# Working through a nanobody interface on a DUF2835 family protein

The target is a DUF2835 family protein from Shewanella, and the sequence used here may be only one domain of it. DUF stands for "domain of unknown function".

Target sequence: MQQSNQVFQFPLNISYEDFLPYYRGQVTKVEVVDLAGRTLWISARHFRPFFTRSGIKAYFEMVVDSQGNLIQLNKI

The site combines strand residues (Gln6, Val7, Gln9, Arg38, Tyr59, Glu61, Val63, Lys75) with loop residues (Ser4, Asn5, Leu35, Ala36, Ile76). Leu35, Tyr59 and Ile76 offer greasy surface, Gln9 is polar, and Glu61 and Arg38 carry opposite charges.

The binder is a nanobody, which meets the target mostly through three loops, CDR1, CDR2 and CDR3. Its residues are numbered sequentially along the chain.

Starting binder sequence: DVQLQASGGGSVQAGGSLRLSCVASQNLDVFLTLGWYRQVPGSQRERVALIFLGKPTYAGSVEGRFTISRDNAKNSIYLQMNNLKPEDSAVYYCRAVNNYEYWGQGTQVTVSS

The two are predicted to dock like this:
């Protein structure tokens, strides 16, 4: 019970144009600050499924196990 | 430490209703996310309903039939399940999230045709 997964909840609001360098591999990490004020550097590849002609504008939930492995990243 | 205790499951015929309850060991306002998930044996837990920043959302399969709510005075989260179908049969788990996720122990819902 006390080996709970860590959760980060954060907004990402990035235009189509501003995400293109990430999509093209020119920038590999996205910096976000979660709703608790924690700063994260997340591989941009994890956001590719959410990228549309409108860019990305959503809240996300990232779940991480006790060893630091990414379990899942979902839109909320 | 956060503890969640789920209850209210049971057996019901199709078309029936059940109300699930989940009592938290502390005030609900410390959590950004409150929700209900369900799991059948051999499958992953799936999201059923969620309150995030005060806004409820639902899986498409339950929208219009299920309602998530909360009662801060009782530290309780509810799932009202109407027009139940056999495919709603599962163990239902409540979830609360601050910087960590916490799960209830589950309550079985069984819907007979």

Every structure here is a computed model, and every verdict on binding is read from such models, not from an experiment. Each variant is compared with the incumbent, the best design so far. It takes over only if it is predicted to bind better; otherwise its changes are dropped.

1. Problem: Tell me whether Arg95Ser + Tyr100Phe, both in CDR3, leaves the binder binding the target better or worse than the incumbent. Solution: Much worse, by prediction. In the incumbent, Arg95 forms a salt bridge with target Glu61, and Tyr100 rests against Ser4 and Gln6. The variant's model gives no trustworthy placement, so its new contacts cannot be read. Serine has no charge to offer Glu61, which may contribute, but the two changes are not separated.

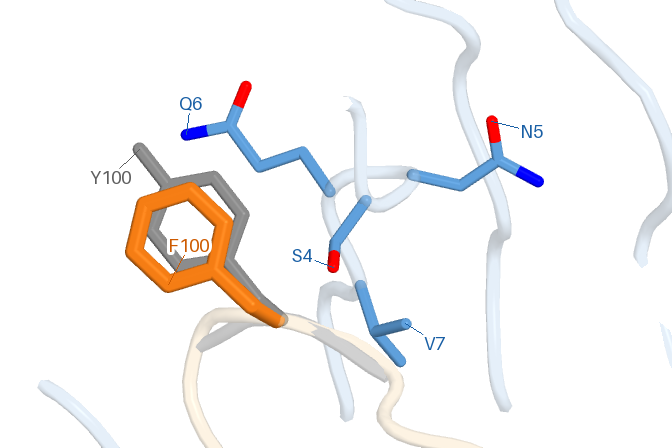
Tyr100Phe laid onto the earlier design's pose, with the old side chain in gray, the new one in orange and target residues Ser4, Asn5, Gln6 and Val7 in blue. Only one of the repeated predictions is pictured each time, with dashes for its possible hydrogen bonds; the text follows the consensus of the predictions, so the two can differ.

2. Problem: If we make Leu53Met + Asn98Leu, one in CDR2 and one in CDR3, do we lose affinity? Solution: Yes, predicted affinity falls sharply. Leu53 packs against target Leu35 and Tyr59, while Asn98 only grazes Val7. The model cannot settle on how the variant docks. Methionine is also greasy, so lost polarity match is no explanation there, and the contacts don't show which change does the harm.

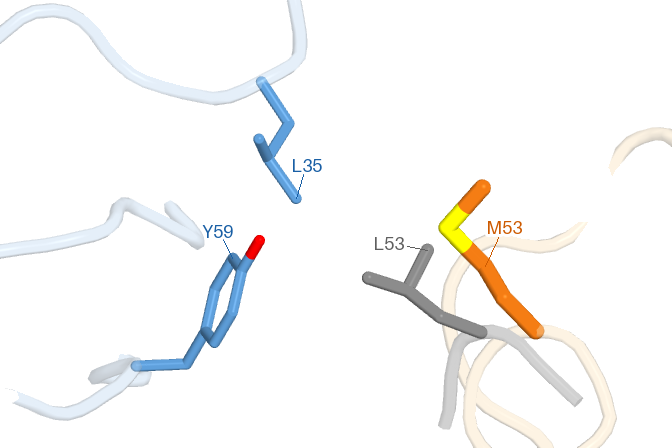
Leu53Met laid onto the earlier design's pose, near target residues Leu35 and Tyr59.

3. Problem: Would the Leu32Asn + Arg95Tyr variant, changed in CDR1 and CDR3, be a stronger or a weaker candidate for binding the target? Solution: Neither; it is predicted to be about equivalent, and the incumbent stays. Leu32 gives up its packing on target Leu35, and Asn32 hydrogen-bonds to Gln9 instead. At 95, a hydrogen bond from tyrosine to Glu61 replaces the salt bridge. Perhaps the new polar contacts offset what is lost.

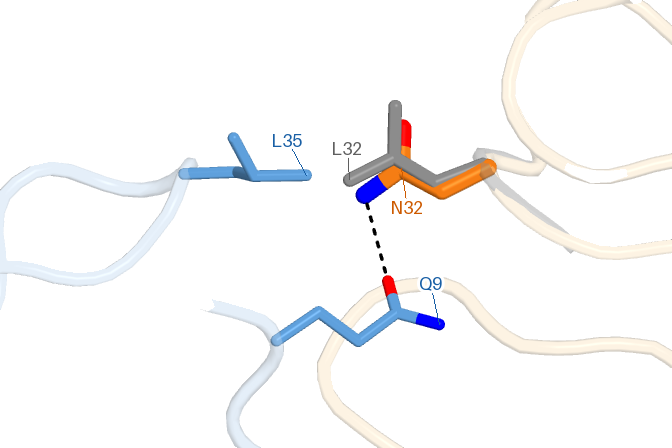
Leu32Asn, near target residues Gln9 and Leu35.

4. Problem: Tell me whether Leu32Gln + Leu50Gly, in CDR1 and CDR2, leaves the binder binding better or worse than the incumbent. Solution: Neither; predicted binding looks about equal. Gln32 sits loosely near target Gln9, Ala36 and Leu35, where Leu32 had packed on Leu35. Leu50 had only a marginal contact with Ile76, and Gly50 has none. The neighbouring Leu53 also loses its packing on Tyr59. These losses might be expected to cost something, yet the prediction shows no clear penalty.

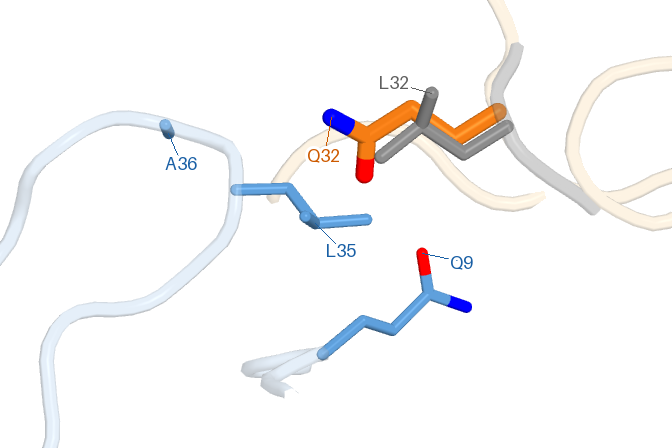
Leu32Gln, near target residues Gln9, Leu35 and Ala36.

5. Problem: If we make Leu28Ile + Asn98Asp, in CDR1 and CDR3, do we lose affinity? Solution: Yes, a large loss is predicted. Leu28 has no steady contact with the target, and Asn98 comes near only Val7. No dependable pose emerges for the variant. Aspartate adds a negative charge, but the contacts don't explain so large a drop.

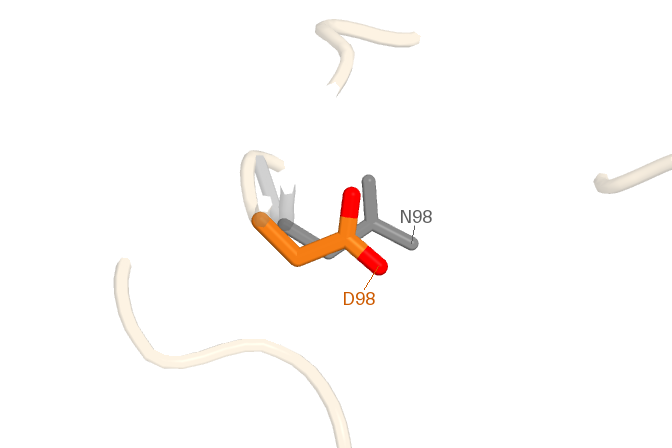
Asn98Asp laid onto the earlier design's pose, with no target residue close enough to be drawn.

6. Problem: Would the Val97Ile + Tyr100Val variant, changed twice in CDR3, be a stronger or a weaker candidate? Solution: Weaker, the model suggests. Ile97 still packs on target Val7, as Val97 did. Position 100 changes more: tyrosine packs on Ser4 and Gln6, while valine packs on Asn5 and Gln6. Valine is smaller and has neither the ring nor the hydroxyl, a plausible reason for the decline, though the changes are tested together.

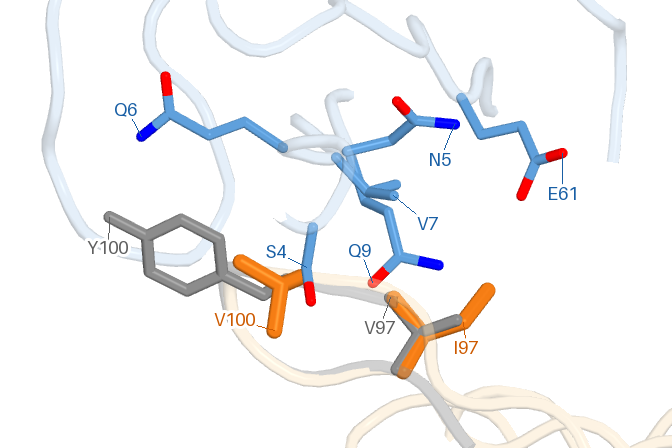
Tyr100Val and Val97Ile, near target residues Ser4, Asn5, Gln6, Val7, Gln9 and Glu61.

7. Problem: Tell me whether Leu32Gln + Asn99Ser, in CDR1 and CDR3, leaves the binder binding better or worse than the incumbent. Solution: Better, by prediction, so Gln32 and Ser99 both carry forward in the new incumbent. Gln32 again sits loosely by target Gln9, Leu35 and Ala36. Ser99 keeps the backbone-to-backbone hydrogen bond with Val7 but loses the hydrogen bond and packing that Asn99 had with Arg38. The visible contacts become fewer, so they don't explain the gain.

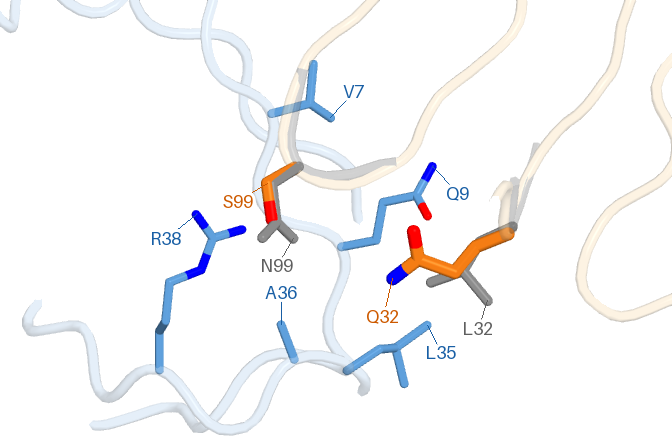
Asn99Ser and Leu32Gln, near target residues Val7, Gln9, Leu35, Ala36 and Arg38.

8. Problem: If we make Gln32Tyr + Val97Met, in CDR1 and CDR3, do we lose affinity? Solution: Yes, predicted affinity drops heavily. Gln32 had only loose contacts, whereas Val97 packs on target Val7. With both replaced, the model is unsure where the binder sits. Both new side chains are larger, and fitting them may be difficult, but neither is tested alone.

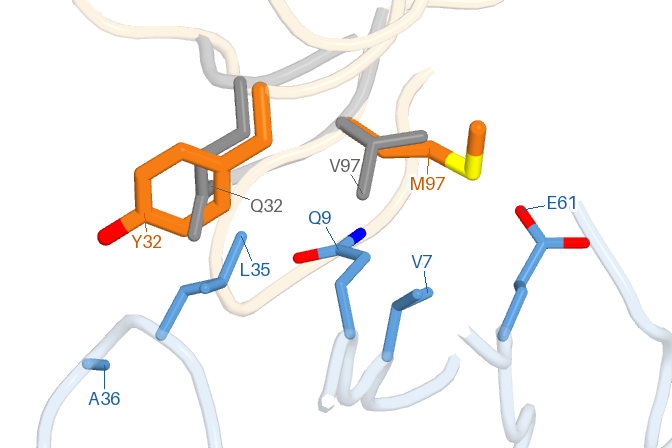
Val97Met and Gln32Tyr, near target residues Val7, Gln9, Leu35, Ala36 and Glu61.

9. Problem: Would the Leu53Tyr + Tyr100Lys variant, in CDR2 and CDR3, be a stronger or a weaker candidate? Solution: Much weaker, as modelled. Leu53 packs on target Leu35 and Tyr59, and Tyr100 on Ser4 and Gln6. Neither set of contacts can be confirmed in the variant, whose pose is unreliable. Lysine replaces an aromatic ring with a flexible charged chain, which may suit this spot poorly.

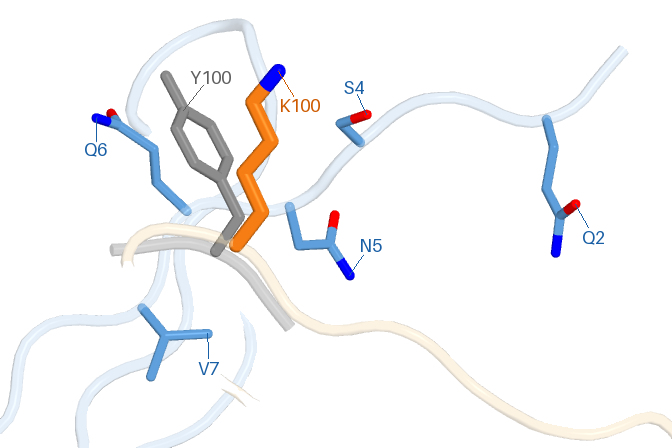
Tyr100Lys, near target residues Gln2, Ser4, Asn5, Gln6 and Val7.

10. Problem: Tell me whether Gln32Arg + Thr33Ser, neighbours in CDR1, leaves the binder binding better or worse than the incumbent. Solution: Neither; predicted binding is about equal, and the changes are dropped. Arg32 packs on target Leu35 and Ala36 and hydrogen-bonds to the backbone of Leu35. Ser33 keeps the hydrogen bond to Gln9 that Thr33 made, as both side chains have a hydroxyl. Elsewhere, Arg47 gains a hydrogen bond to the backbone of Lys75, and Phe52 now packs on Gln9. Why these additions bring no clear gain is not evident.

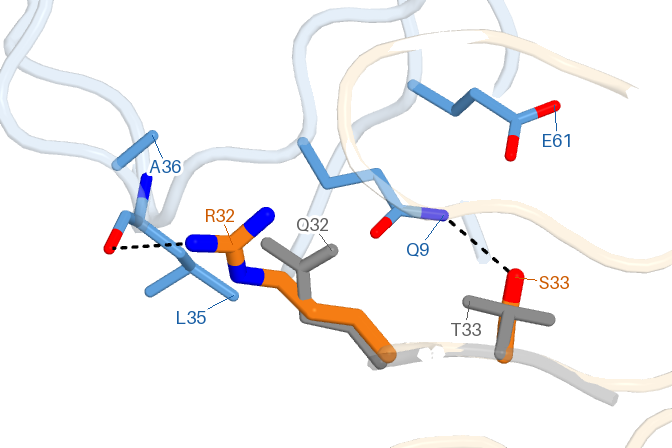
Gln32Arg and Thr33Ser, near target residues Gln9, Leu35, Ala36 and Glu61.

11. Problem: If we make Gln32Arg + Leu53Gln, in CDR1 and CDR2, do we lose affinity? Solution: No, predicted affinity is kept, without a clear gain. Arg32 hydrogen-bonds to target Gln9 and packs on Leu35, though it lies near the like-charged Arg38. Gln53 keeps the packing on Tyr59 but gives up Leu35. Arg47 again reaches the backbone of Lys75, and Leu50 packs on Ile76. Gains and losses may roughly cancel.

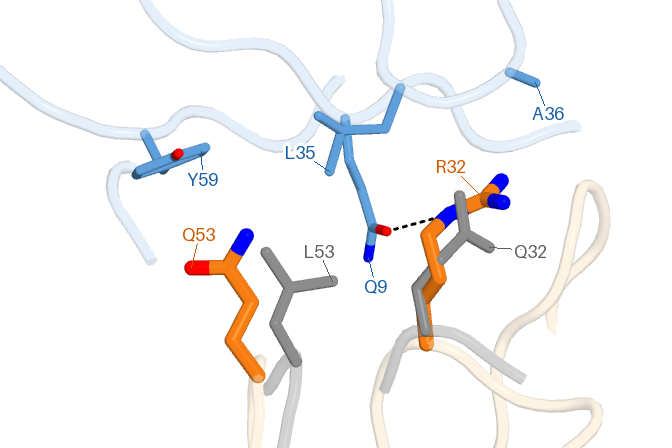
Gln32Arg and Leu53Gln, near target residues Gln9, Leu35, Ala36 and Tyr59.

12. Problem: Would the Tyr100Lys + Tyr102Asp variant, changed twice in CDR3, be a stronger or a weaker candidate? Solution: Far weaker, according to the prediction. Tyr100 packs on target Ser4 and Gln6, and Tyr102 on Ser4. The variant yields no credible docked arrangement. Two aromatic rings give way to charged side chains, a likely strain on this edge, although the share of each is unknown.

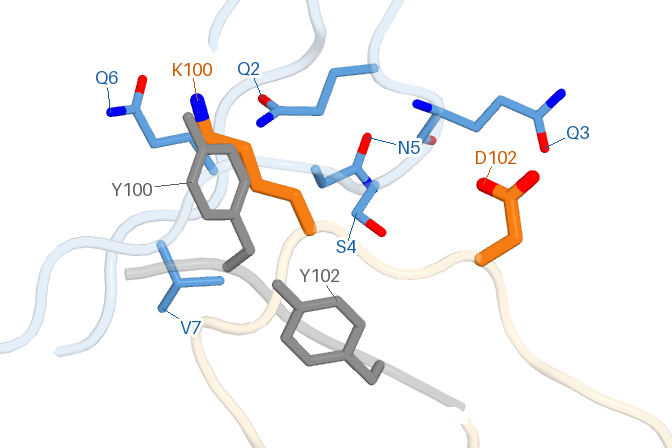
Tyr100Lys and Tyr102Asp laid onto the earlier design's pose, near target residues Gln2, Gln3, Ser4, Asn5, Gln6 and Val7.

13. Problem: Tell me whether Gln32Arg + Ser99Asn, in CDR1 and CDR3, leaves the binder binding better or worse than the incumbent. Solution: Better, by prediction, so Arg32 and Asn99 are carried forward. Arg32 hydrogen-bonds to target Gln9 and packs on Leu35, despite the nearby positive charge of Arg38. Asn99 restores the hydrogen bond and packing with Arg38 and keeps the backbone pairing with Val7. Phe52 also packs on Gln9. The added polar contacts plausibly help, but the two changes share the credit.

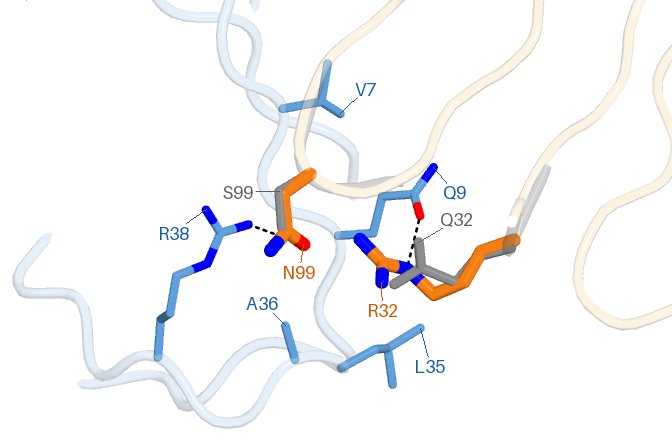
Ser99Asn and Gln32Arg, near target residues Val7, Gln9, Leu35, Ala36 and Arg38.

14. Problem: If we make Arg32Tyr + Asn99Ser, in CDR1 and CDR3, do we lose affinity? Solution: Yes, predicted affinity falls. Tyr32 still packs on target Leu35 but lacks Arg32's hydrogen bond to Gln9. Ser99 retains the backbone bond with Val7 and loses both contacts with Arg38. Phe52 no longer packs on Gln9. Fewer polar contacts may account for the decline.

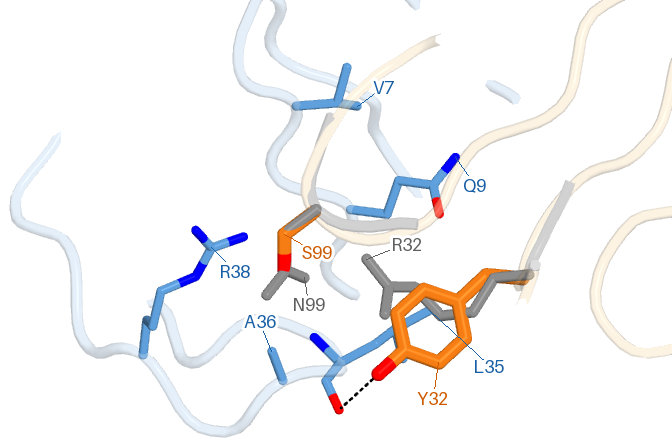
Asn99Ser and Arg32Tyr, near target residues Val7, Gln9, Leu35, Ala36 and Arg38.

15. Problem: Would the Arg32Tyr + Phe52Leu variant, in CDR1 and CDR2, be a stronger or a weaker candidate? Solution: Much weaker, it is predicted. Phe52 packs on target Gln9, Leu35, Tyr59 and Ile76, and Arg32 touches Gln9 and Leu35. The variant's binding pose is too uncertain to interpret. Leucine is smaller than phenylalanine and lacks its ring, so it may cover this greasy patch less well.

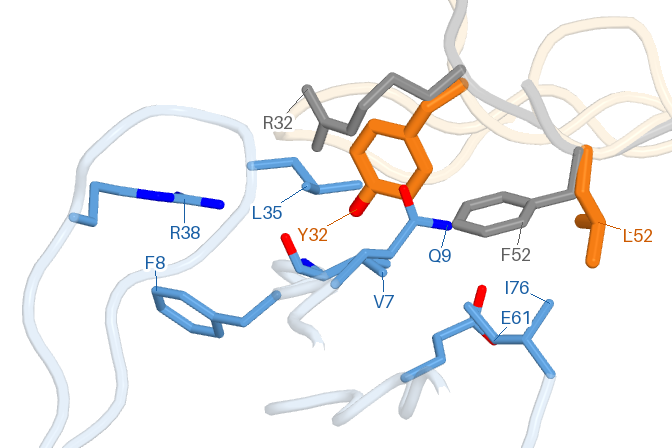
Arg32Tyr and Phe52Leu laid onto the earlier design's pose, near target residues Val7, Phe8, Gln9, Leu35, Arg38, Glu61 and Ile76.

16. Problem: Tell me whether Thr33Ser + Asn99Ala, in CDR1 and CDR3, leaves the binder binding better or worse than the incumbent. Solution: Worse, by prediction. Ser33 keeps the hydrogen bond to target Gln9. Ala99 keeps only the backbone bond with Val7, since its side chain cannot hydrogen-bond to Arg38. Arg32 shifts from Gln9 to Ala36 and the backbone of Leu35, Arg47 gains the backbone of Lys75, and Leu53 loses Leu35. The missing polar group at 99 is a reasonable suspect.

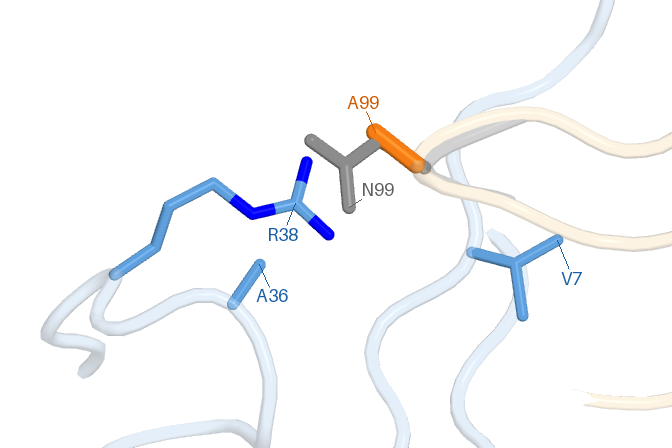
Asn99Ala, near target residues Val7, Ala36 and Arg38.

17. Problem: If we make Arg95Tyr + Tyr102His, both in CDR3, do we lose affinity? Solution: Yes, a large loss is predicted. Tyr95 hydrogen-bonds to target Glu61 in place of the salt bridge, and His102 has the same marginal contact with Ser4 as Tyr102. So little visible change doesn't explain so big a drop, especially as Arg95Tyr came at no clear cost alongside Leu32Asn.

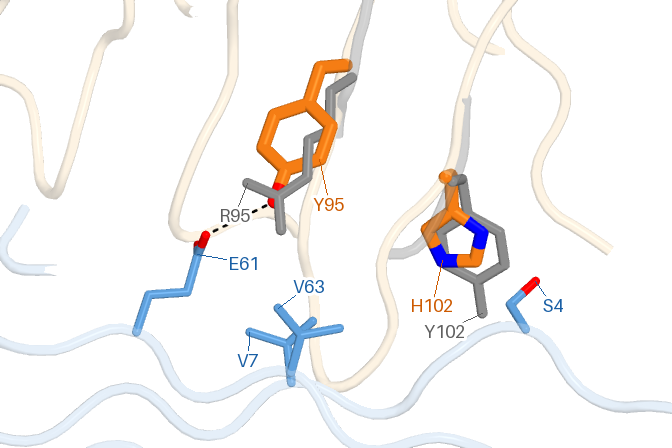
Arg95Tyr and Tyr102His, near target residues Ser4, Val7, Glu61 and Val63.

18. Problem: Would the Arg32Gly + Leu50Tyr variant, in CDR1 and CDR2, be a stronger or a weaker candidate? Solution: Weaker, the prediction says. Gly32 barely reaches target Gln9, having no side chain to replace Arg32's hydrogen bond or its packing on Leu35. Tyr50 does pack on Ile76, and Arg47 gains the backbone of Lys75, but Leu53 loses Leu35. The new contacts apparently don't make up for the old ones.

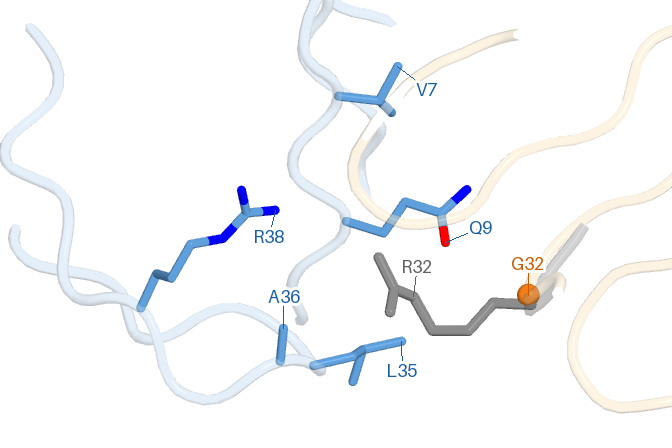
Arg32Gly, near target residues Val7, Gln9, Leu35, Ala36 and Arg38.

19. Problem: Tell me whether Leu50Ala + Phe52Ala, both in CDR2, leaves the binder binding better or worse than the incumbent. Solution: Much worse, by prediction. Phe52's packing on target Gln9, Leu35, Tyr59 and Ile76 disappears, as does Leu50's slight contact with Ile76. Leu53 also loses Leu35. Alanine is too small to replace the phenylalanine surface, probably the heavier loss, though the pair is not separated.

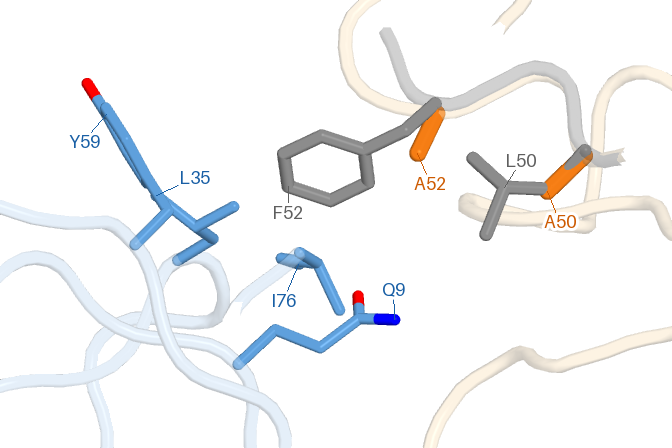
Phe52Ala and Leu50Ala, near target residues Gln9, Leu35, Tyr59 and Ile76.

The overall best is therefore the variant with Arg32 and Asn99. Since Asn99 was there at the start, the only net change is Leu32Arg, and the design is predicted to bind far better than the starting one.

Final binder sequence: DVQLQASGGGSVQAGGSLRLSCVASQNLDVFRTLGWYRQVPGSQRERVALIFLGKPTYAGSVEGRFTISRDNAKNSIYLQMNNLKPEDSAVYYCRAVNNYEYWGQGTQVTVSS

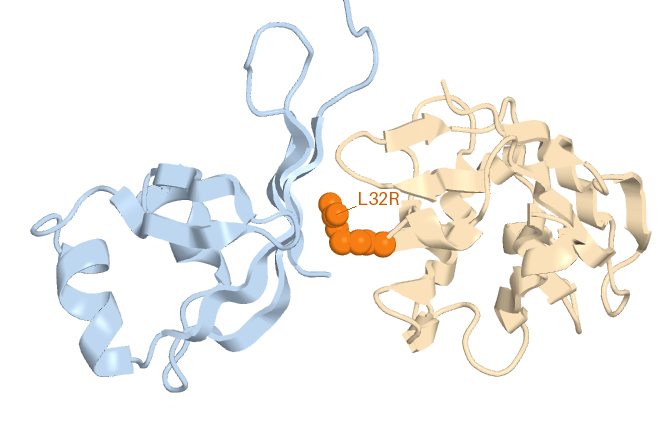
The whole final complex, with the target in pale blue, the binder in pale orange and the side chain that differs from the start as orange spheres.

## What this target wants from a binder

In CDR1, the predictions favor a long, positively charged side chain at 32, able to hydrogen-bond to target Gln9 and pack on Leu35. Arginine is the best choice found; glycine and tyrosine appear only in variants that fare worse. At 33, a small hydroxyl side chain keeps a bond to Gln9, and serine seems able to stand in for threonine.

In CDR2, position 52 favors a large aromatic side chain over Leu35, Tyr59 and Ile76; the leucine and alanine variants both fall far behind, always with a partner change. Leucine at 53 supports the same patch. Glutamine there is tolerated alongside Gln32Arg, while methionine and tyrosine appear only in failing pairs.

In CDR3, arginine at 95 suits the negative charge of Glu61, though tyrosine gives mixed results. Valine at 97 packs on Val7, and neither larger replacement helps in the pairs tried. Asparagine at 99 adds contacts with Arg38; serine and alanine keep only the backbone link to Val7, and serine's record depends on its partner. Tyrosine at 100 looks worth keeping, as variants with phenylalanine, valine or lysine all do worse. Glu101, never changed, bonds with Asn5.

The predictions advise against shrinking position 52, placing lysine at 100, or altering Asn98 casually: both variants changed there fail, for reasons the contacts don't reveal. Because nearly every change was tested in a pair, these are preferences to test, not settled rules.